Biochemist: Our target is the bacterial type VI secretion amidase effector 2 protein: MPYVYANAKALQDTEKVGNHHQCVELIQHYIRVGQASTWQQGAAVFGNKNIEVGTVIATFVNGRYPNHNSGNHAAFFLGQDTGGIWVMDQWKDDIAKPRVSKRYIRKLHNGSVRSDGTYIRMSNNAEAYFIVE

The starting binder is an antibody Fv: VH: EVQLVQSGAEVKKPGESLKISCKGSGYDVTDLVIGWVRQMPGKGLEWMGIIQIPDSITRYSPSFQGQVTISADKSITTAYLQWSSLKASDTAMYYCARLGFYGPDKGFHWGQGTLVTVSS VL: DIVMTQTPLSSPVTLGQPASISCRSSQSLDDSDPGGDVYWLQQRPGQPPRLLIYETEFRGSGVPDRFSGSGAGTDFTLKISRVEAEDVGVYYCMQRRSYSVTFGGGTKVEIK

Backbone model:
């Protein structure tokens, strides 16, 4: 079952949350989703017209949210167009991202998936995002 | 419309202090992030550091840590670059730039530059 | 620190001919954190830098389609399909990742 935080748009310009300001901590602060290690990969986000605003989305590797130091991401879905998706997110240690804020993530011009099935630029690639279930 | 307007050119002597400014307009103050860039005469671009204006949190490039002070006045959406004691080697053009994650285009805008000349 | 090594240092070009500028990073940029980015900047003589390309391949607002960017891993390229007189200037690659920003050394494009 998808997880939906109906007030996701209202988070714009709020202070970052959690002890470490990690992307997952934003999700866990506002909605009960459990540990990221338990998340299951749902439907693809990009091009999917049936996604409710505030739906929890994330990048996945082999159906799982990986425990990596970089490259993986989770956010609230806000909408999309043919060029990319809008999300509400935060992450640690980027002085250019002072607050929880919306961000546009573009669809890449030339294929998003490497020959081994992994996504190019994962966290910055619209096609790398899937619904969290 | 986003704009960054920098203070005017400066002619200084070694040992003098200096504070130059970069005023933003058309920004939401809670999202204003300003970086400073040095360009010595005939040379390339060098990143000096950045400030998140809402909280005055700074990060300096290692080669500029302790050499300059970056600060802000949130009430007038202005970032500053400051020297306590100028050297002739500080002669350069100084740019401010705004970074962000808004919209389909990145919000990446540059000020017009402030020429600083330090000579005896 | 991620080092961006840019070649050539100078690119004299006949009007209407293509130009190609390379930038190599000291480490792969494929697995960038959220908000990681590779840019190309143009600096015309006597002017501040101007954004040409962001996220390796996307043109900034108002940038002519004769400019294109590409790359992956450690190797990134800016191409100008037909150089015009207004394209004279210095071009810089730039990376931004979390709290780190570094520039390439610049490439001067000039008309021969």
């Amino acid at each position: 079952m998808p997880y939906v935080y109906a007030n996701a748009k209202a988070l714009q310009d709020t202070e970052k949350v959690g002890n470490h300001h990690q992307c997952v901590e934003l999700i866990q602060h506002y909605i009960r989703v459990g540990q990221a290690s338990t998340w299951q990969q749902g439907a693809a986000v990009f091009g999917n017209k049936n996604i409710e605003v505030g739906t929890v989305i994330a990048t996945f590797v082999n159906g799982r949210y990986p425990n990596h130091n970089s490259g993986n991401h989770a956010a609230f879905f806000l909408g999309q167009d043919t060029g990319g998706i809008w999300v509400m997110d935060q992450w640690k240690d980027d002085i250019a991202k002072p607050r929880v804020s919306k961000r546009y993530i573009r669809k890449l011009h030339n294929g998003s998936v490497r020959s081994d099935g992994t996504y190019i630029r994962m966290s910055n690639n619209a096609e790398a995002y899937f619904i969290v279930e | 419309e986003v704009q960054l307007v920098q203070s005017g050119a400066e002619v200084k002597k070694p040992g003098e202090s200096l504070k130059i400014s970069c005023k933003g307009s058309g920004y939401d103050v809670t999202d204003l992030v300003i970086g400073w860039v040095r360009q010595m005469p005939g040379k390339g671009l060098e990143w000096m550091g950045i400030i998140q204006i809402p909280d005055s949190i700074t990060r300096y490039s290692p080669s500029f840590q302790g050499q300059v002070t970056i600060s802000a006045d949130k009430s007038i959406t202005t970032a500053y670059l400051q020297w306590s004691s100028l050297k002739a080697s500080d002669t350069a053009m100084y740019y401010c730039a705004r970074l962000g994650f808004y919209g389909p285009d990145k919000g990446f805008h540059w000020g017009q530059g402030t020429l600083v000349t330090v000579s005896s | 620190d991620i080092v961006m090594t840019q070649t050539p240092l100078s690119s004299p070009v006949t009007l209407g001919q293509p130009a190609s500028i390379s930038c190599r990073s000291s480490q792969s940029l494929d697995d960038s954190d959220p908000g990681g980015d590779v840019y190309w900047l143009q600096q015309r003589p006597g002017q501040p830098p101007r954004l040409l390309i962001y996220e390796t391949e996307f043109r900034g607002s108002g940038v002519p389609d004769r400019f294109s960017g590409s790359g992956a891993g450690t190797d990134f390229t800016l191409k100008i399909s037909r150089v015009e007189a207004e394209d004279v200037g210095v071009y810089y690659c730039m990376q931004r990742r979390s709290y780190s920003v570094t520039f390439g050394g610049g490439t001067k494009v000039e008309i021969k």

Where does it sit?

Structural biologist: On a mostly loop-built surface, including the target's Trp91 to Arg99 stretch, the Arg106 strand and the Arg121 loop. Binder residues take H: or L:, target residues have no prefix, and each chain is numbered sequentially. All structures and effects here are computed, not measured.

Biochemist: Could H:P104V with L:E57R boost binding?

Structural biologist: No, it likely reduces binding sharply. In the parent sequence, H:Pro104 rests on Tyr104, while L:Glu57 hydrogen-bonds to His109 and pairs with Arg121. Arginine facing Arg121 may be repelled, but the mutant cannot be placed reliably, and neither substitution is tested alone. Both are dropped.

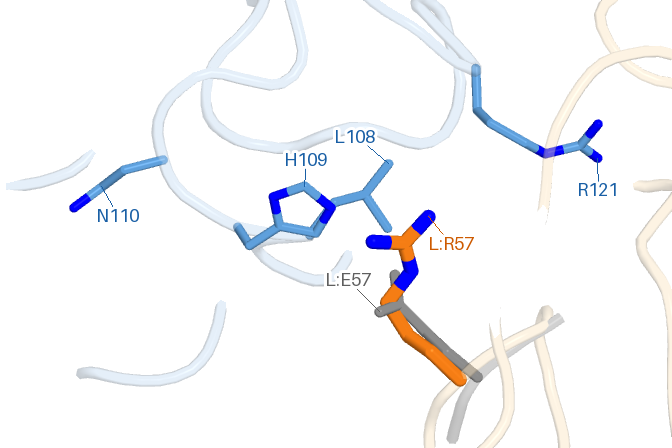
L:E57R near His109 and Arg121, with the old side chain gray, the new one orange and target residues blue. Only one of the repeated predictions is pictured each time, with dashes for its possible hydrogen bonds; the discussion ignores those that don't recur across predictions.

Biochemist: Does L:G35L with L:G36S do anything to binding?

Structural biologist: Yes, it is predicted to weaken it, so the parent sequence stays. L:Leu35 lies against Trp91 and Ala96 but loses glycine's backbone hydrogen bond to Asn124, which position L:36 only grazes either way. Perhaps this loop cannot accommodate the added bulk or stiffness.

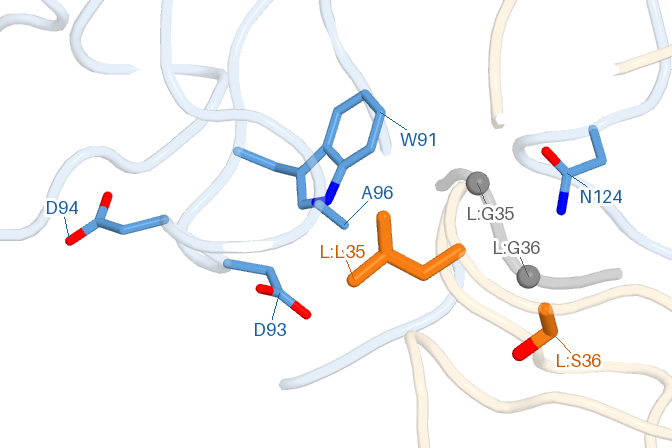
L:G35L and L:G36S beside Trp91, Ala96 and Asn124.

Biochemist: Does H:P54R strengthen the hold on the target?

Structural biologist: Yes, modelled binding strengthens. The proline hardly reaches Arg99, whereas arginine lies against it and forms a salt bridge with Asp13. H:Ile57 also gains contact with Ile95. The new charge pair presumably outweighs repulsion from Arg99. This becomes the parent sequence.

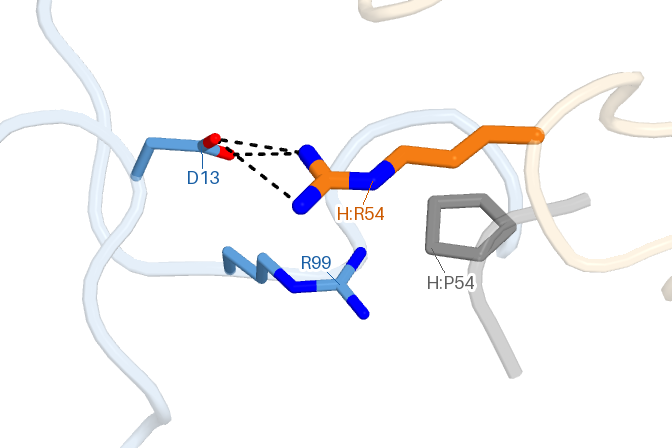
H:P54R with Asp13 and Arg99.

Biochemist: Tell me what H:P104R with L:Y99N does to the interaction.

Structural biologist: It tightens the predicted interaction, and both are kept. H:Arg104 retains proline's contact with Trp86 and adds a salt bridge to Asp81, plus contacts with Tyr104 and Arg106. Where L:Tyr99 simply leans on Asp93, asparagine hydrogen-bonds to that side chain and to the backbone of Asp93 and Ile95. Either substitution could be responsible.

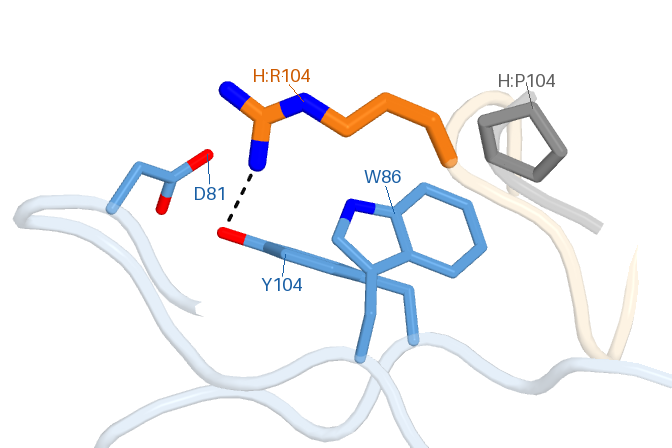
H:P104R among Asp81, Trp86 and Tyr104.

Biochemist: After H:Y102F and H:K106R, how well does it bind?

Structural biologist: Probably about as well as before, so neither is kept. Phenylalanine preserves most of the ring's packing but loses the hydrogen bond to Asp94. H:Arg106 bonds to the Tyr104 backbone as lysine does, while bringing positive charge near the target's Arg106.

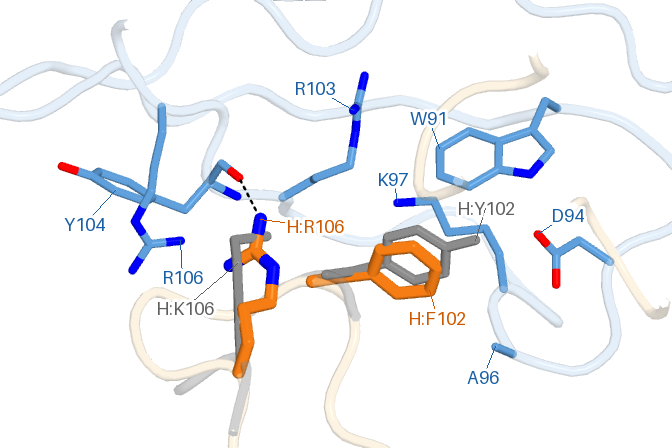
H:Y102F and H:K106R near Trp91, Asp94, Tyr104 and Arg106.

Biochemist: If built, would a mutant with H:R59Y and L:R96Y beat the parent sequence?

Structural biologist: Probably not; they'd be even, and the arginines stay. H:Arg59 forms a salt bridge with Asp93, and L:Arg96 with Asp94. The tyrosines replace these with hydrogen bonds and pack against Ile95 and Ala96 respectively, apparently a fair exchange.

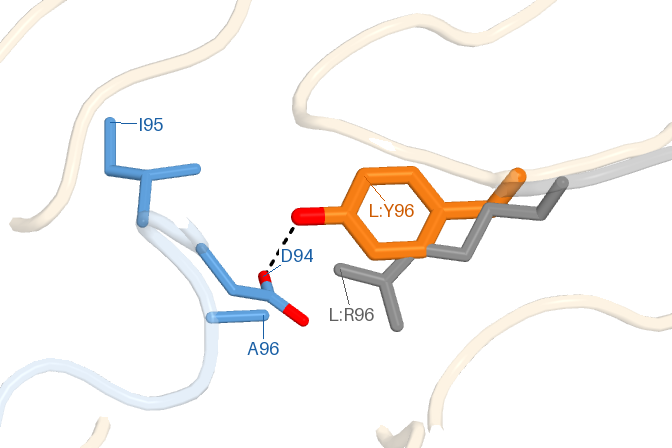
L:R96Y beside Asp94, Ile95 and Ala96.

Biochemist: Could H:I57L with L:G35S raise affinity?

Structural biologist: Yes, it likely does, and both join the parent sequence. H:Leu57 covers Ile95 as isoleucine does. L:Ser35 meets Trp91 and gives up the backbone bond to Asn124, but L:Pro34 picks one up, and L:Ser32 bonds to the Gly71 backbone. A small residue may help the loop settle where leucine, which also reaches Trp91, might crowd it. Still, neither substitution is isolated.

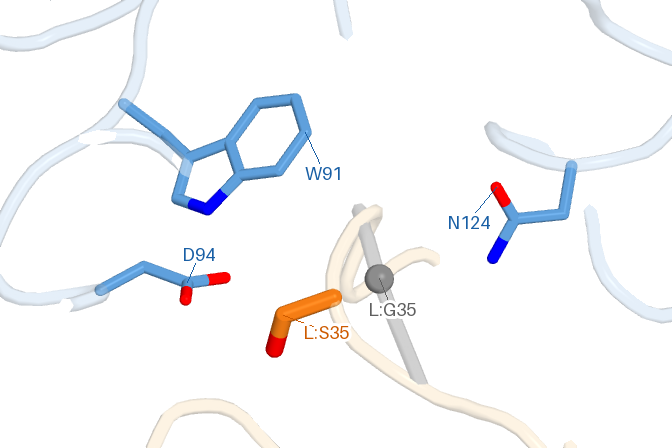
L:G35S with Trp91, Asp94 and Asn124.

Biochemist: Does L:S32P affect binding at all?

Structural biologist: Not really; it is predicted to be neutral, and serine stays. Serine hydrogen-bonds to Gly71 and Ser123 and touches Met122, while proline only skims the surface. Those contacts seem to contribute little overall.

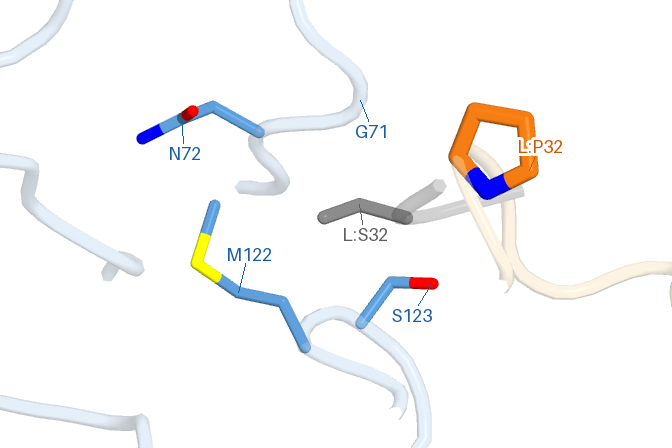
L:S32P near Gly71, Met122 and Ser123.

Biochemist: Does H:Y102V give a firmer grip?

Structural biologist: No, computed binding stays roughly where it is. Tyrosine contacts Trp91, Asp94, Ala96, Lys97, Arg103 and the Tyr104 backbone; valine keeps only Trp91. The contacts don't explain why losing so much costs so little. Tyrosine remains.

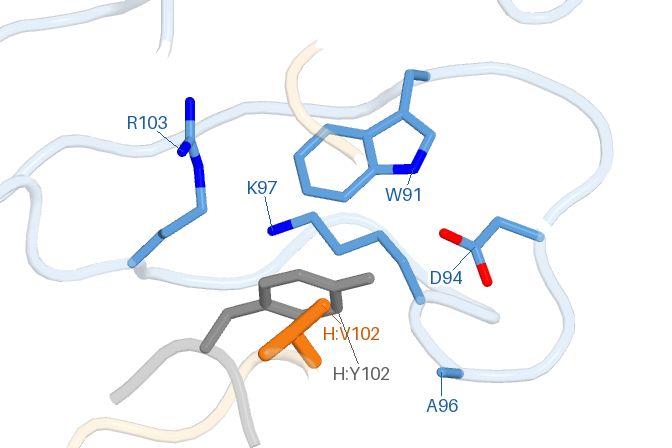
H:Y102V among Trp91, Asp94, Ala96, Lys97 and Arg103.

Biochemist: What does L:S32Y do to the interaction?

Structural biologist: Nothing notable; the modelled interaction holds. Tyrosine loses serine's hydrogen bond to Gly71 but still lies against Gly71 and Met122 and keeps the backbone bond to Ser123. There seems to be room for a ring but no reward, and it is set aside.

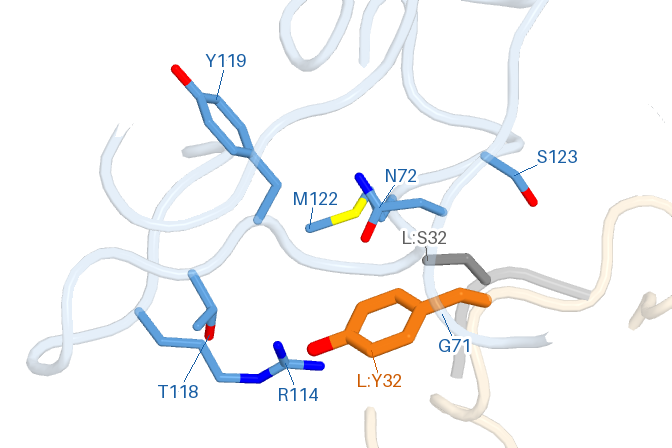
L:S32Y beside Gly71, Met122 and Ser123.

Biochemist: With L:P34N and L:T56I, how good is binding?

Structural biologist: Probably much as before, so neither carries forward. L:Asn34 keeps proline's packing on His73 and Trp91 and adds hydrogen bonds to His73, Arg103 and Ser123. L:Ile56 touches Arg121 without threonine's hydrogen bond, and L:Asp30 loses its salt bridge to Arg114. Gains and losses may cancel.

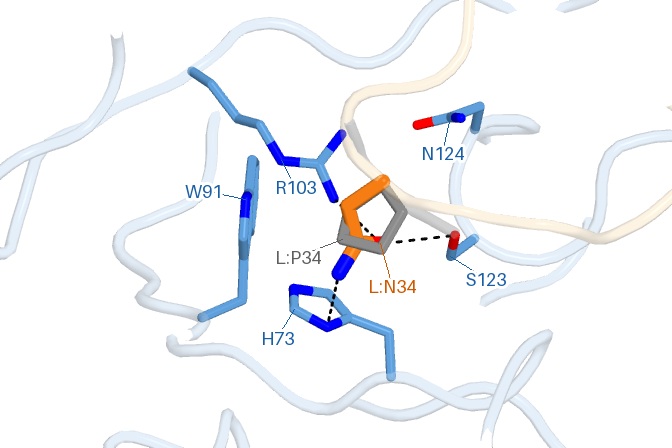
L:P34N with His73, Trp91, Arg103 and Ser123.

Biochemist: Would a mutant carrying L:S32F and L:R96N outdo the parent sequence?

Structural biologist: Probably not; expect a tie, so the parent sequence stands. Phenylalanine merely brushes serine's partners, and asparagine gives up the Asp94 salt bridge. New hydrogen bonds elsewhere, including L:Asp33 to His73, may compensate.

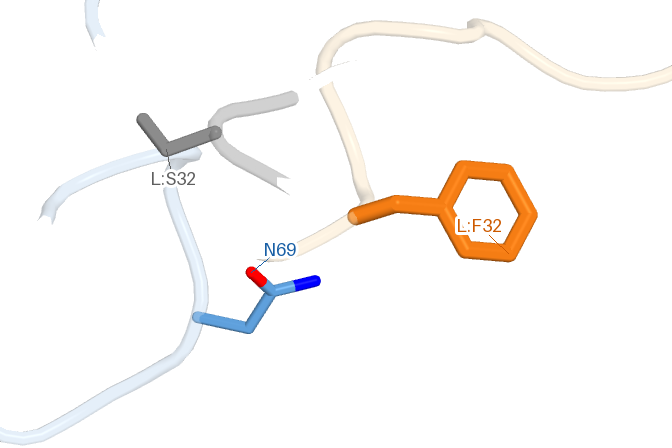
L:S32F near Asn69, with the old binder laid onto the new pose.

Biochemist: Could H:Y102F with H:R104P improve binding?

Structural biologist: No, it likely stays level, and neither is adopted. The Asp94 hydrogen bond and Asp81 salt bridge go, but phenylalanine keeps most of its packing and proline still meets Trp86 and Tyr104. That hints that L:Y99N matters more in the earlier pairing, though it is never tested alone.

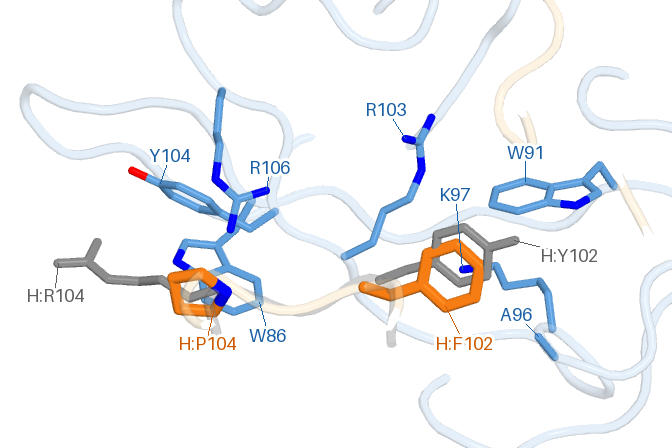
H:Y102F and H:R104P among Trp86, Trp91, Tyr104 and Arg106.

Biochemist: Does H:Y102F with L:S32L make any difference?

Structural biologist: Not really; predicted binding is about the same, and both are left out. Phenylalanine again packs without bonding to Asp94, and leucine loses serine's bonds to Gly71 and Ser123. These polar contacts again look dispensable.

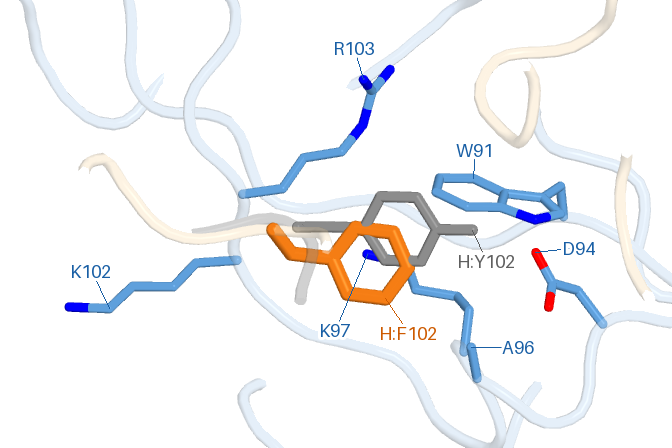
H:Y102F near Trp91, Asp94, Ala96 and Arg103.

Biochemist: Which design comes out best overall?

Structural biologist: The one with H:P54R, H:I57L, H:P104R, L:G35S and L:Y99N: VH: EVQLVQSGAEVKKPGESLKISCKGSGYDVTDLVIGWVRQMPGKGLEWMGIIQIRDSLTRYSPSFQGQVTISADKSITTAYLQWSSLKASDTAMYYCARLGFYGRDKGFHWGQGTLVTVSS VL: DIVMTQTPLSSPVTLGQPASISCRSSQSLDDSDPSGDVYWLQQRPGQPPRLLIYETEFRGSGVPDRFSGSGAGTDFTLKISRVEAEDVGVYYCMQRRSNSVTFGGGTKVEIK

It is predicted to bind far better than the start, with a confidently modelled interface.

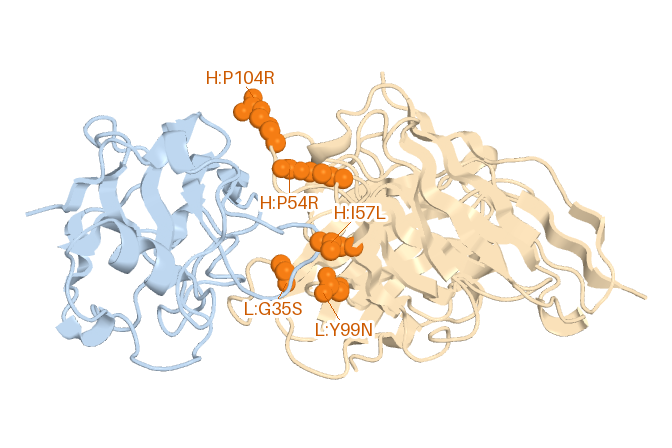
The final complex, with the target pale blue, the binder pale orange and side chains that differ from the start as orange spheres.

Biochemist: So what does this target want from a binder?

Structural biologist: The predictions favor arginine at H:54 to reach Asp13, the only gain traced to a single substitution. They also favor aliphatic side chains at H:50 and H:57 against Ile95, a short hydrogen-bonding residue at L:99 beside Asp93, and a small one at L:35 by Trp91, though that evidence comes from contacts and paired changes. At H:104, either arginine or proline supplies packing on Trp86 and Tyr104. Acidic L:Glu57 complements Arg121, and aromatic L:Phe58 covers Arg106, Leu108 and His109.

Positions L:32, L:96 and H:102 tolerate the replacements tried, without predicted gain. The combinations to avoid are charge reversal at L:57 with valine at H:104, and leucine at L:35 with serine at L:36.